Side-chain changes in a nanobody against beta-hydroxyacyl-ACP dehydratase

A glutamate on a short helix stands out at this site, its carboxylate cupped by a serine-rich loop of the nanobody. It belongs to the target, a beta-hydroxyacyl-ACP dehydratase from Cytophagales.

Target sequence: MLTTTALPHPAELLPHRHPMLLLDTIQTYTPGESVTAATFVHPETIFFEGHFPGEPILPGVILVEMMFQTCGLFGRLEGLQNAQAGEVRQIKSGRAIKIDTLTFNEPVLPNDHLLITAVFSHKLLNFSVFNARVDIAGRGRTAARGTVTVLINP

Starting nanobody: QVQLVESGGGLVQPGGSLRLSCVASGFTYDPNIIYYMGWFRQAPGKEREGLSVILLSSSGFTSYSDSVKGRFTISRDNAKNTVYLQMNSLKPEDTAVYYCARGSQRRDGPGWSYYWGQGTQVTVSS

A model of the two together, with the target as the first chain:
Amino acid sequence: MLTTTALPHPAELLPHRHPMLLLDTIQTYTPGESVTAATFVHPETIFFEGHFPGEPILPGVILVEMMFQTCGLFGRLEGLQNAQAGEVRQIKSGRAIKIDTLTFNEPVLPNDHLLITAVFSHKLLNFSVFNARVDIAGRGRTAARGTVTVLINP
Amino acid sequence: QVQLVESGGGLVQPGGSLRLSCVASGFTYDPNIIYYMGWFRQAPGKEREGLSVILLSSSGFTSYSDSVKGRFTISRDNAKNTVYLQMNSLKPEDTAVYYCARGSQRRDGPGWSYYWGQGTQVTVSS
């Protein structure tokens, strides 16, 4: 059985490291379309310190960062798919520059398992636009969603 | 400085097989850099075509172009700093110069580099 479908760990593609590497695994990758990452919300993560005393809730900005990192994973995987002879076309870096229509629907709690999906929507000049969301797997609920714009530096 | 040396090319009958090798030397390791290697080819009168890429990190993630998927297999031997291309079910249209390439990309910025081997000829004919 040939297993050429092993997906990289997020640390192989992203520059982030503990405590700001927020994604544990890449679950699925559909070239040109989407990527889904997964992470476990450990009850002892530093992001609960002070947020809130006696009532741990993962800060919404951490969910946004998870969505940004997931968009970054998509770009890196797409770069590996597009290697071609004669072009100096590489895994280009990008910066998330905005998020639109951001909503927070459910609080994320200790011991939650999260799925973060970035769906490629369209490209406009040097901008790539994604519809992203964070789902709480065990509860069948969406925790957050938004439209992320990433500037791809030439 | 990085050096890439291809070998294993030659003349083969249609339906045959060849295994190309690419030995890399002179590279350095930086934990902030993504390293990968790939195989490319260029037939006379055609543009260079990317065939396969392999990530050099622990997962060994691979990707293939549609033109060779199922017939060609990229693999690596990190101990020998070598990447291989196993080419099966060869067709006359696979006739080309085959190039190994090594790419690097900073994880934390836009820096990148790309190195090419000199190429090895593969000819598929009766």
């Amino acid at each position: 059985m040939l297993t050429t479908t092993a997906l990289p760990h997020p640390a192989e593609l992203l520059p982030h490291r503990h405590p700001m590497l927020l994604l544990d695994t890449i679950q699925t990758y559909t070239p040109g379309e989407s990527v889904t990452a997964a992470t476990f919300v450990h009850p002892e993560t530093i992001f609960f310190e002070g947020h809130f005393p006696g009532e741990p809730i993962l800060p919404g900005v951490i969910l946004v960062e998870m969505m940004f990192q997931t968009c970054g994973l998509f770009g890196r995987l797409e770069g590996l798919q597009n290697a071609q002879a004669g072009e100096v076309r590489q895994i280009k870096s990008g910066r998330a520059i905005k998020i639109d229509t951001l909503t927070f629907n459910e609080p994320v709690l200790p011991n939650d398992h999260l799925l973060i999906t970035a769906v490629f929507s369209h490209k406009l000049l040097n901008f790539s636009v994604f519809n992203a969301r964070v789902d709480i797997a065990g509860r069948g609920r969406t925790a957050a969603r938004g439209t992320v714009t990433v500037l791809i530096n030439p | 400085q990085v050096q890439l040396v291809e070998s294993g090319g030659g003349l083969v009958q249609p339906g045959g097989s060849l295994r190309l090798s690419c030995v890399a030397s002179g590279f350095t390791y930086d934990p902030n850099i993504i390293y990968y290697m790939g195989w490319f080819r260029q037939a006379p009168g055609k543009e260079r075509e990317g065939l396969s890429v392999i990530l050099l990190s622990s997962s060994g993630f691979t990707s293939y172009s549609d033109s060779v998927k199922g017939r060609f297999t990229i693999s690596r031997d990190n101990a020998k700093n070598t990447v291989y291309l196993q080419m099966n079910s060869l067709k006359p249209e696979d006739t080309a110069v085959y190039y190994c390439a090594r790419g690097s990309q900073r994880r934390d910025g836009p820096g990148w580099s790309y190195y090419w081997g000199q190429g090895t000829q593969v000819t598929v004919s009766s």

Nothing here is measured: the structures are computed, and the effect of each change is inferred from how a model rates the predicted interface. Residues are numbered sequentially along each chain, without an antibody numbering scheme.

In the starting model, the binder's CDR2 hydrogen bonds to that glutamate, Glu12, and covers the target's Leu7, Pro8, Leu77 and Leu80. CDR1 lies against target Leu13 and Ile91, while CDR3 reaches both the short helix and a target loop carrying Val88 and Gln90. Each step makes one change to the current lead, initially the starting nanobody, and is judged against it.

Step 1 changes serine 59 to proline in CDR2, and predicted affinity falls steeply. Ser59 rests on target Pro8 and hydrogen bonds to Glu12 through both backbone and side chain. Proline has neither an amide hydrogen nor a hydroxyl, which probably explains why the variant cannot be placed reliably on the target.

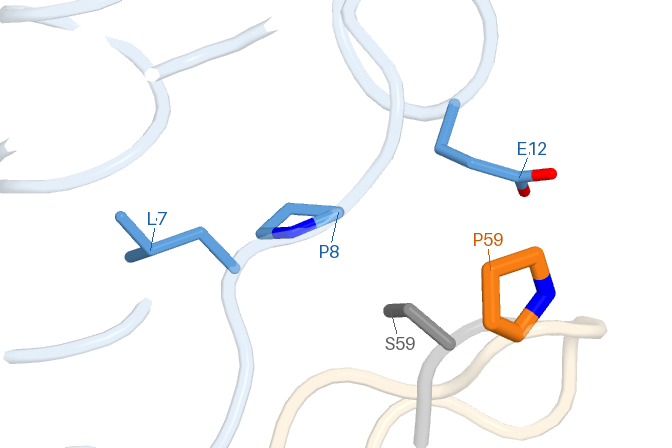
Serine 59 to proline, with the old side chain in gray, the new one in orange and target Leu7, Pro8 and Glu12 in blue. Here and below, any dashes link polar atoms that lie close in one sampled model; the discussion ignores those that don't recur across predictions.

Step 2, tryptophan 112 to glutamate in CDR3, leaves predicted affinity about level and is not kept. The tryptophan lies against target Val88 and Gln90. Glutamate gives up Val88 but still touches Gln90 and hydrogen bonds to its backbone, while binder Val53 picks up target Gln84. These gains may offset the loss.

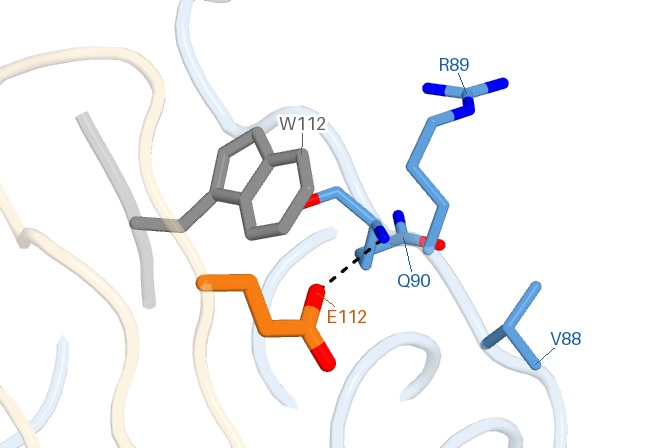
Tryptophan 112 to glutamate, beside target Val88, Arg89 and Gln90.

Step 3 takes glycine 103 to serine in CDR3, which is expected to hurt badly. Gly103 has no steady contact with the target, so no lost contact explains the variant's uncertain placement. The loop may need glycine's small size or backbone freedom.

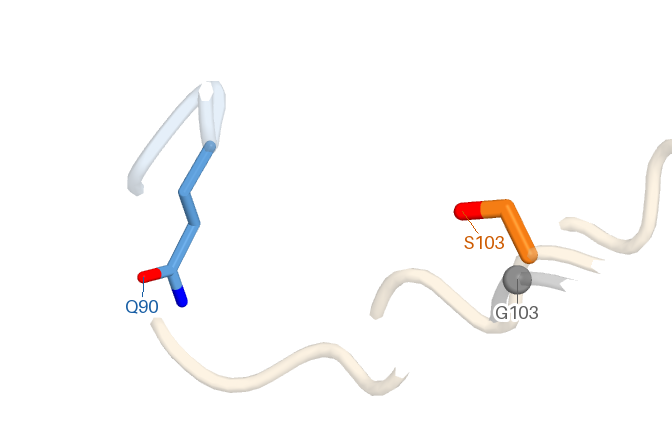
Glycine 103 to serine, with target Gln90.

Step 4 changes serine 59 to glycine and is predicted to diminish binding. The model finds no dependable arrangement for the complex. Glycine could still offer its backbone amide to target Glu12, so the missing hydroxyl, reduced contact with target Pro8 or a looser CDR2 may be responsible.

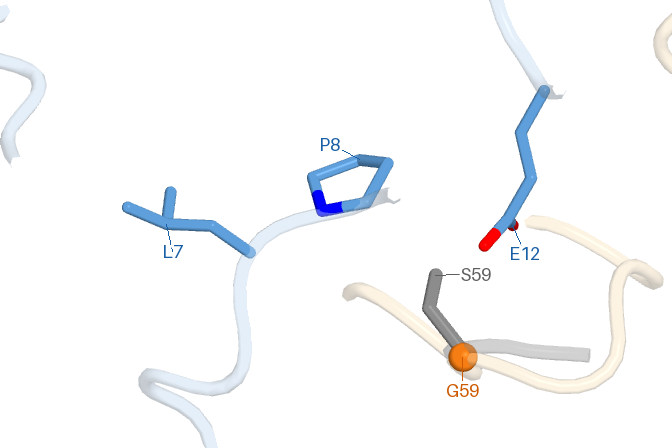
Serine 59 to glycine, laid onto the earlier design's pose near target Leu7, Pro8 and Glu12.

In step 5, arginine 107 to tyrosine in CDR3, predicted affinity falls sharply. Arg107 hydrogen bonds to the backbone of target Ala11 and Glu12, lies along Leu14 and Pro15, and bonds to target Arg76 through its own backbone. The tyrosine variant has no trustworthy placement. A rigid, neutral ring seems a poor substitute for a flexible cation among the carbonyls at a helix end.

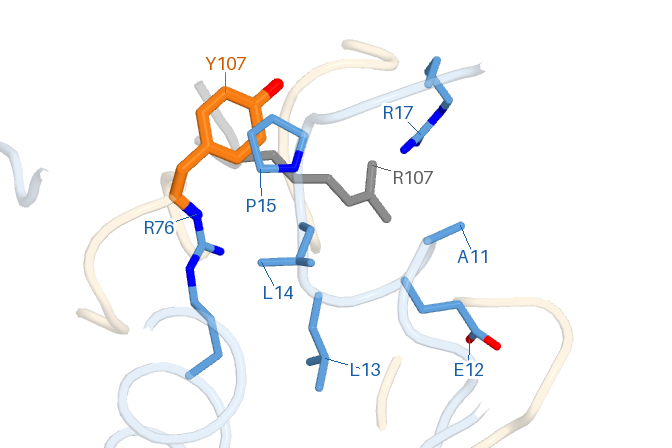
Arginine 107 to tyrosine, with target Ala11 through Pro15, Arg17 and Arg76.

In step 6, arginine 107 to lysine, predicted affinity rises sharply. Lysine keeps the bonds to target Ala11 and Arg76, drops the one to the Glu12 backbone and adds contact with Leu13. Like arginine, it sits near the positive charge of target Arg17. Its slimmer tip may fit better in this design, though the contact differences are modest for so large a gain. The Lys107 variant becomes the current lead.

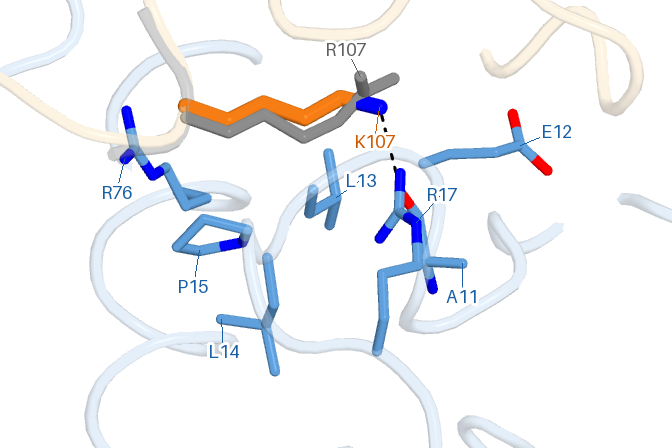
Arginine 107 to lysine, with target Ala11 through Pro15, Arg17 and Arg76.

Step 7 changes phenylalanine 61 to leucine in CDR2 and is predicted to diminish binding greatly. The ring covers the target's hydrophobic patch of Leu7, Pro8, Leu77 and Leu80, and without it the docking is uncertain. Leucine is also nonpolar, but probably lacks the breadth to span the patch.

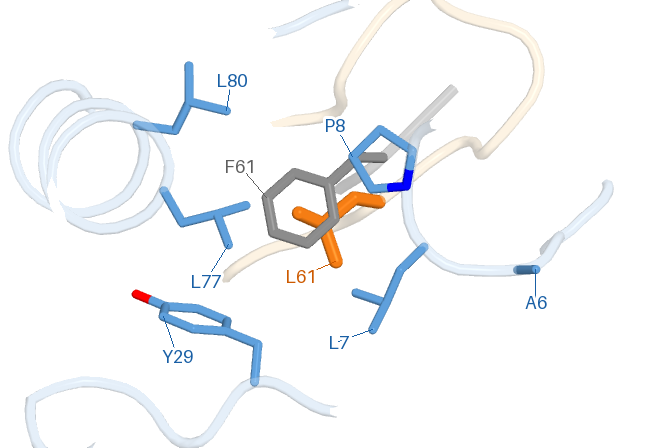
Phenylalanine 61 to leucine, among target Leu7, Pro8, Tyr29, Leu77 and Leu80.

Step 8, leucine 55 to lysine in CDR2, is expected to hurt severely. Leu55 meets target Pro8 and Leu80 on the same patch, and the lysine variant yields no convincing complex. The cost of burying a charge against nonpolar side chains is a likely cause.

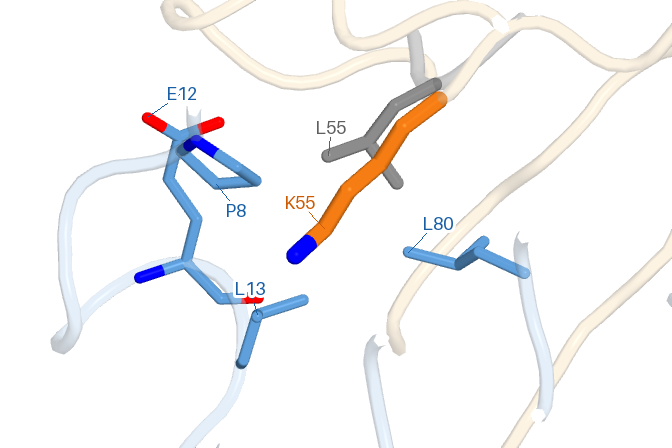
Leucine 55 to lysine, overlaid on the earlier design's pose with target Pro8, Glu12, Leu13 and Leu80.

Step 9 takes asparagine 32 to aspartate in CDR1 and is predicted to boost binding strongly. Asn32 has no steady partner, whereas aspartate just grazes target Arg17. Elsewhere, binder Tyr36, Phe40 and Arg48 gain contact with target Val88, Glu87 and Gly86, respectively. Opposite charges attract without close packing, so the carboxylate may draw on Arg17 and ease its repulsion of binder Lys107. Asp32 joins Lys107 in the current lead.

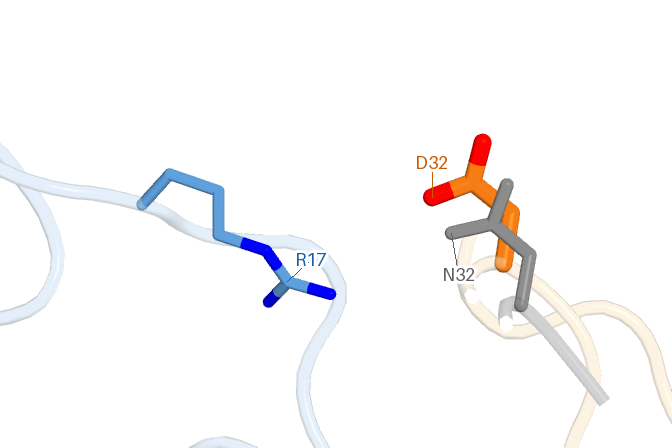
Asparagine 32 to aspartate, with target Arg17.

With step 10, proline 110 to phenylalanine in CDR3, predicted affinity falls a long way. In the current lead, both the Pro110 backbone and binder Gln105 hydrogen bond to target Gln90. Both bonds disappear, and the phenylalanine finds no lasting contact, although binder Trp116 gains target Gly86. The bulky ring may push CDR3 into a less suitable shape.

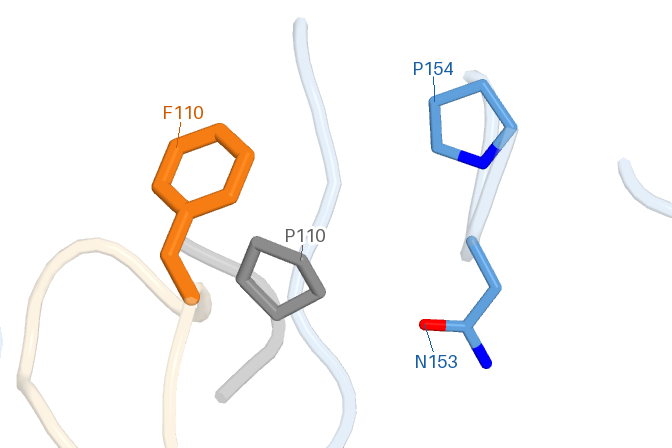
Proline 110 to phenylalanine, with target Asn153 and Pro154.

Step 11, isoleucine 33 to threonine in CDR1, is expected to hurt. Neither residue steadily touches the target, yet binder Tyr36 loses its bond to the target's Arg89 backbone, and binder Phe40 parts from target Gly86 and Glu87. Ile33 may support the interface from behind in a way the smaller, polar threonine cannot.

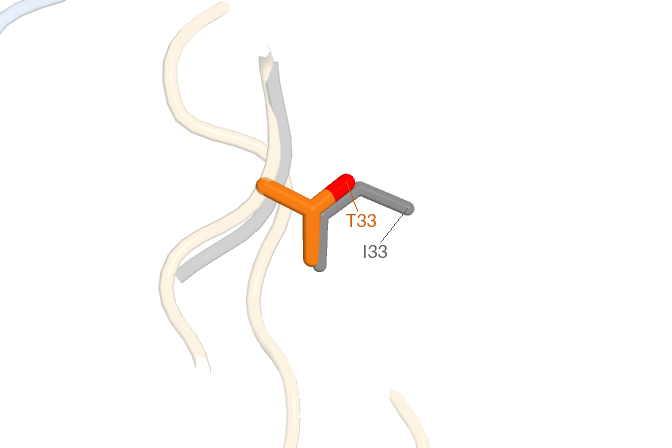
Isoleucine 33 to threonine, with no target residue near enough to draw.

Step 12 changes serine 59 to tyrosine, and predicted affinity falls heavily. No reliable binding mode emerges. Tyrosine has a hydroxyl, but presumably carries it too far from the backbone to reproduce serine's bond to target Glu12, and its ring may crowd target Pro8.

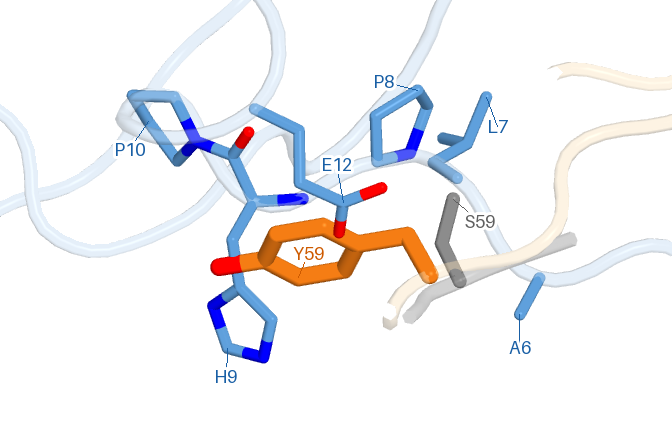
Serine 59 to tyrosine, set onto the earlier design's pose beside target Ala6 through Pro10 and Glu12.

Step 13, proline 110 to serine, is expected to help. The contacts do not explain why: the backbone bond to target Gln90 goes, serine gains no steady partner, and binder Ile34 leaves target Arg76. A small polar residue may let CDR3 relax in a way that neither proline nor phenylalanine allows. The current lead now carries Asp32, Lys107 and Ser110.

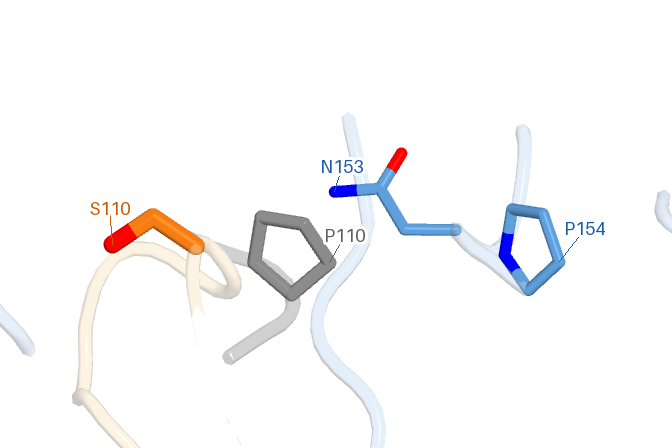
Proline 110 to serine, with target Asn153 and Pro154.

Step 14 applies tryptophan 112 to glutamate to this lead, where it is predicted to diminish binding greatly. Glutamate trades the contacts with target Val88 and Gln90 for a salt bridge to Lys92. Binder Ile34, Tyr36 and Phe40 lose their respective contacts with target Ile91, Arg89 and Glu87, while new ones form with target Arg76, Gln90 and Gln81. The rearrangement apparently fails to make up for the ring. This change was neutral in step 2, so its cost seems to depend on the surrounding sequence.

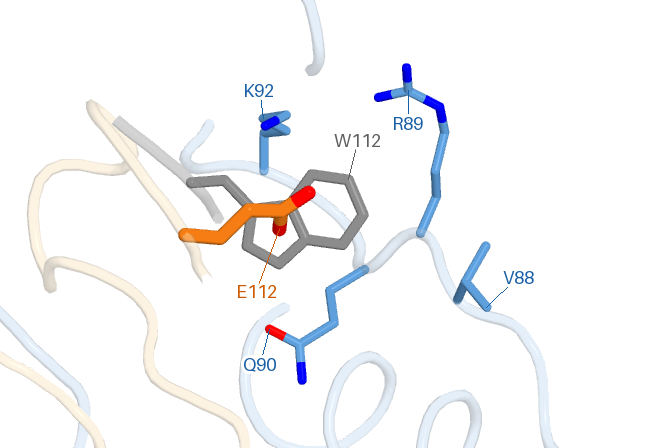
Tryptophan 112 to glutamate, beside target Val88, Arg89, Gln90 and Lys92.

Step 15 takes phenylalanine 61 to isoleucine, and predicted affinity falls steeply. In the current lead the ring reaches target Tyr29 as well as Leu7, Pro8, Leu77 and Leu80. The isoleucine variant cannot be docked with confidence, suggesting that it, like leucine, covers too little of this surface.

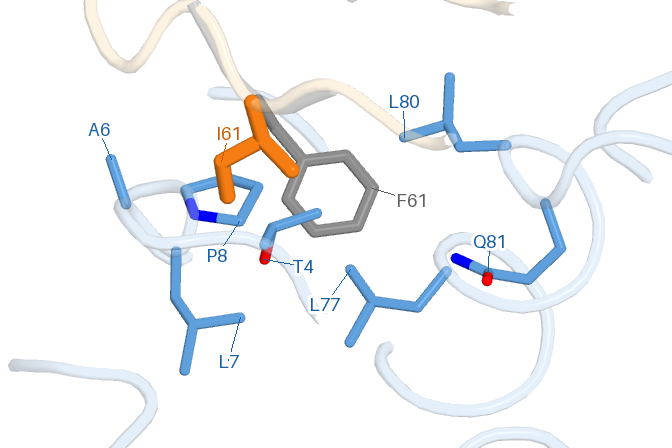
Phenylalanine 61 to isoleucine, laid onto the earlier design's pose near target Leu7, Pro8, Leu77 and Leu80.

Step 16, tryptophan 112 to tyrosine, is expected to hurt. Tyrosine stays against target Gln90 but exchanges packing on Val88 for a hydrogen bond to its backbone. Binder Gly50 also loses its bond to target Asn82, and binder Trp116 its contact with target Glu87. The broader nonpolar face of tryptophan probably suits this loop better.

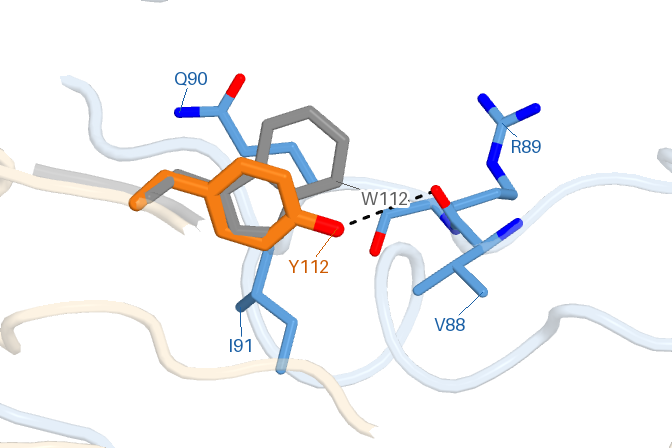
Tryptophan 112 to tyrosine, with target Val88 through Ile91.

Step 17 changes lysine 107 to arginine, and predicted affinity is essentially unchanged. Arginine regains the bond to the target's Glu12 backbone and this time also touches Leu13. However, binder Asp32 loses the salt bridge it makes with target Arg17 in the current lead. These effects may cancel, and lysine's advantage in step 6 appears to depend on context. Lys107 stays.

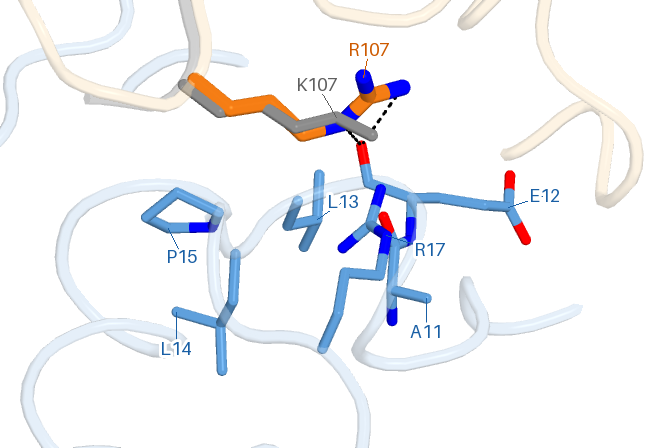
Lysine 107 to arginine, with target Ala11 through Pro15 and Arg17.

Step 18, phenylalanine 61 to valine, is predicted to diminish binding severely. The modelled complex is unreliable. Valine is smaller than either leucine or isoleucine, and is probably too short to link target Leu7 and Pro8 with Tyr29, Leu77 and Leu80.

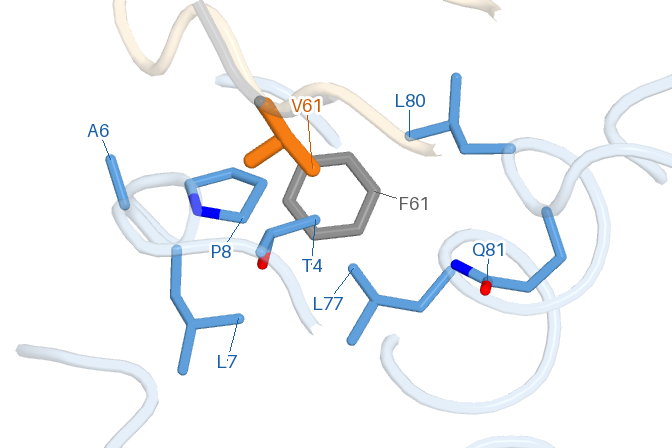
Phenylalanine 61 to valine, overlaid on the earlier design's pose near target Leu7, Pro8, Leu77 and Leu80.

The best design overall is the lead from step 13, combining asparagine 32 to aspartate, arginine 107 to lysine and proline 110 to serine. Its predicted affinity is far above that of the start, and its interface is modelled with confidence.

Final nanobody: QVQLVESGGGLVQPGGSLRLSCVASGFTYDPDIIYYMGWFRQAPGKEREGLSVILLSSSGFTSYSDSVKGRFTISRDNAKNTVYLQMNSLKPEDTAVYYCARGSQRKDGSGWSYYWGQGTQVTVSS

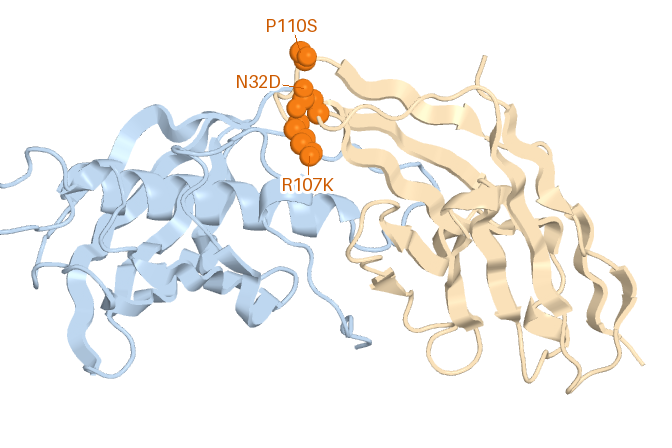
The whole final complex, with the target in pale blue, the binder in pale orange and the side chains that differ from the start as orange spheres.

The predictions favor a binder that meets the target's Glu12 with small hydrogen bond donors, here Ser57, Ser58 and Ser59, and covers the adjacent hydrophobic patch with Leu55 and the aromatic Phe61. They favor a flexible cation at binder position 107, where lysine matches or beats arginine, and an aspartate at 32 facing target Arg17. Along the target loop from Gly86 to Ile91, they prefer tryptophan at binder position 112 in the final setting, with the binder's Ile34, Tyr36, Phe40, Gln105, Tyr114 and Trp116 also in contact. Away from direct contact, they favor isoleucine at 33, glycine at 103 and serine at 110.

By the same predictions, the choices to avoid in the binder are proline, glycine or tyrosine at 59, smaller aliphatic side chains at 61, lysine at 55, and an aromatic ring at 107 or 110. Giving up the packing of Trp112 for a polar contact is at best neutral for predicted binding.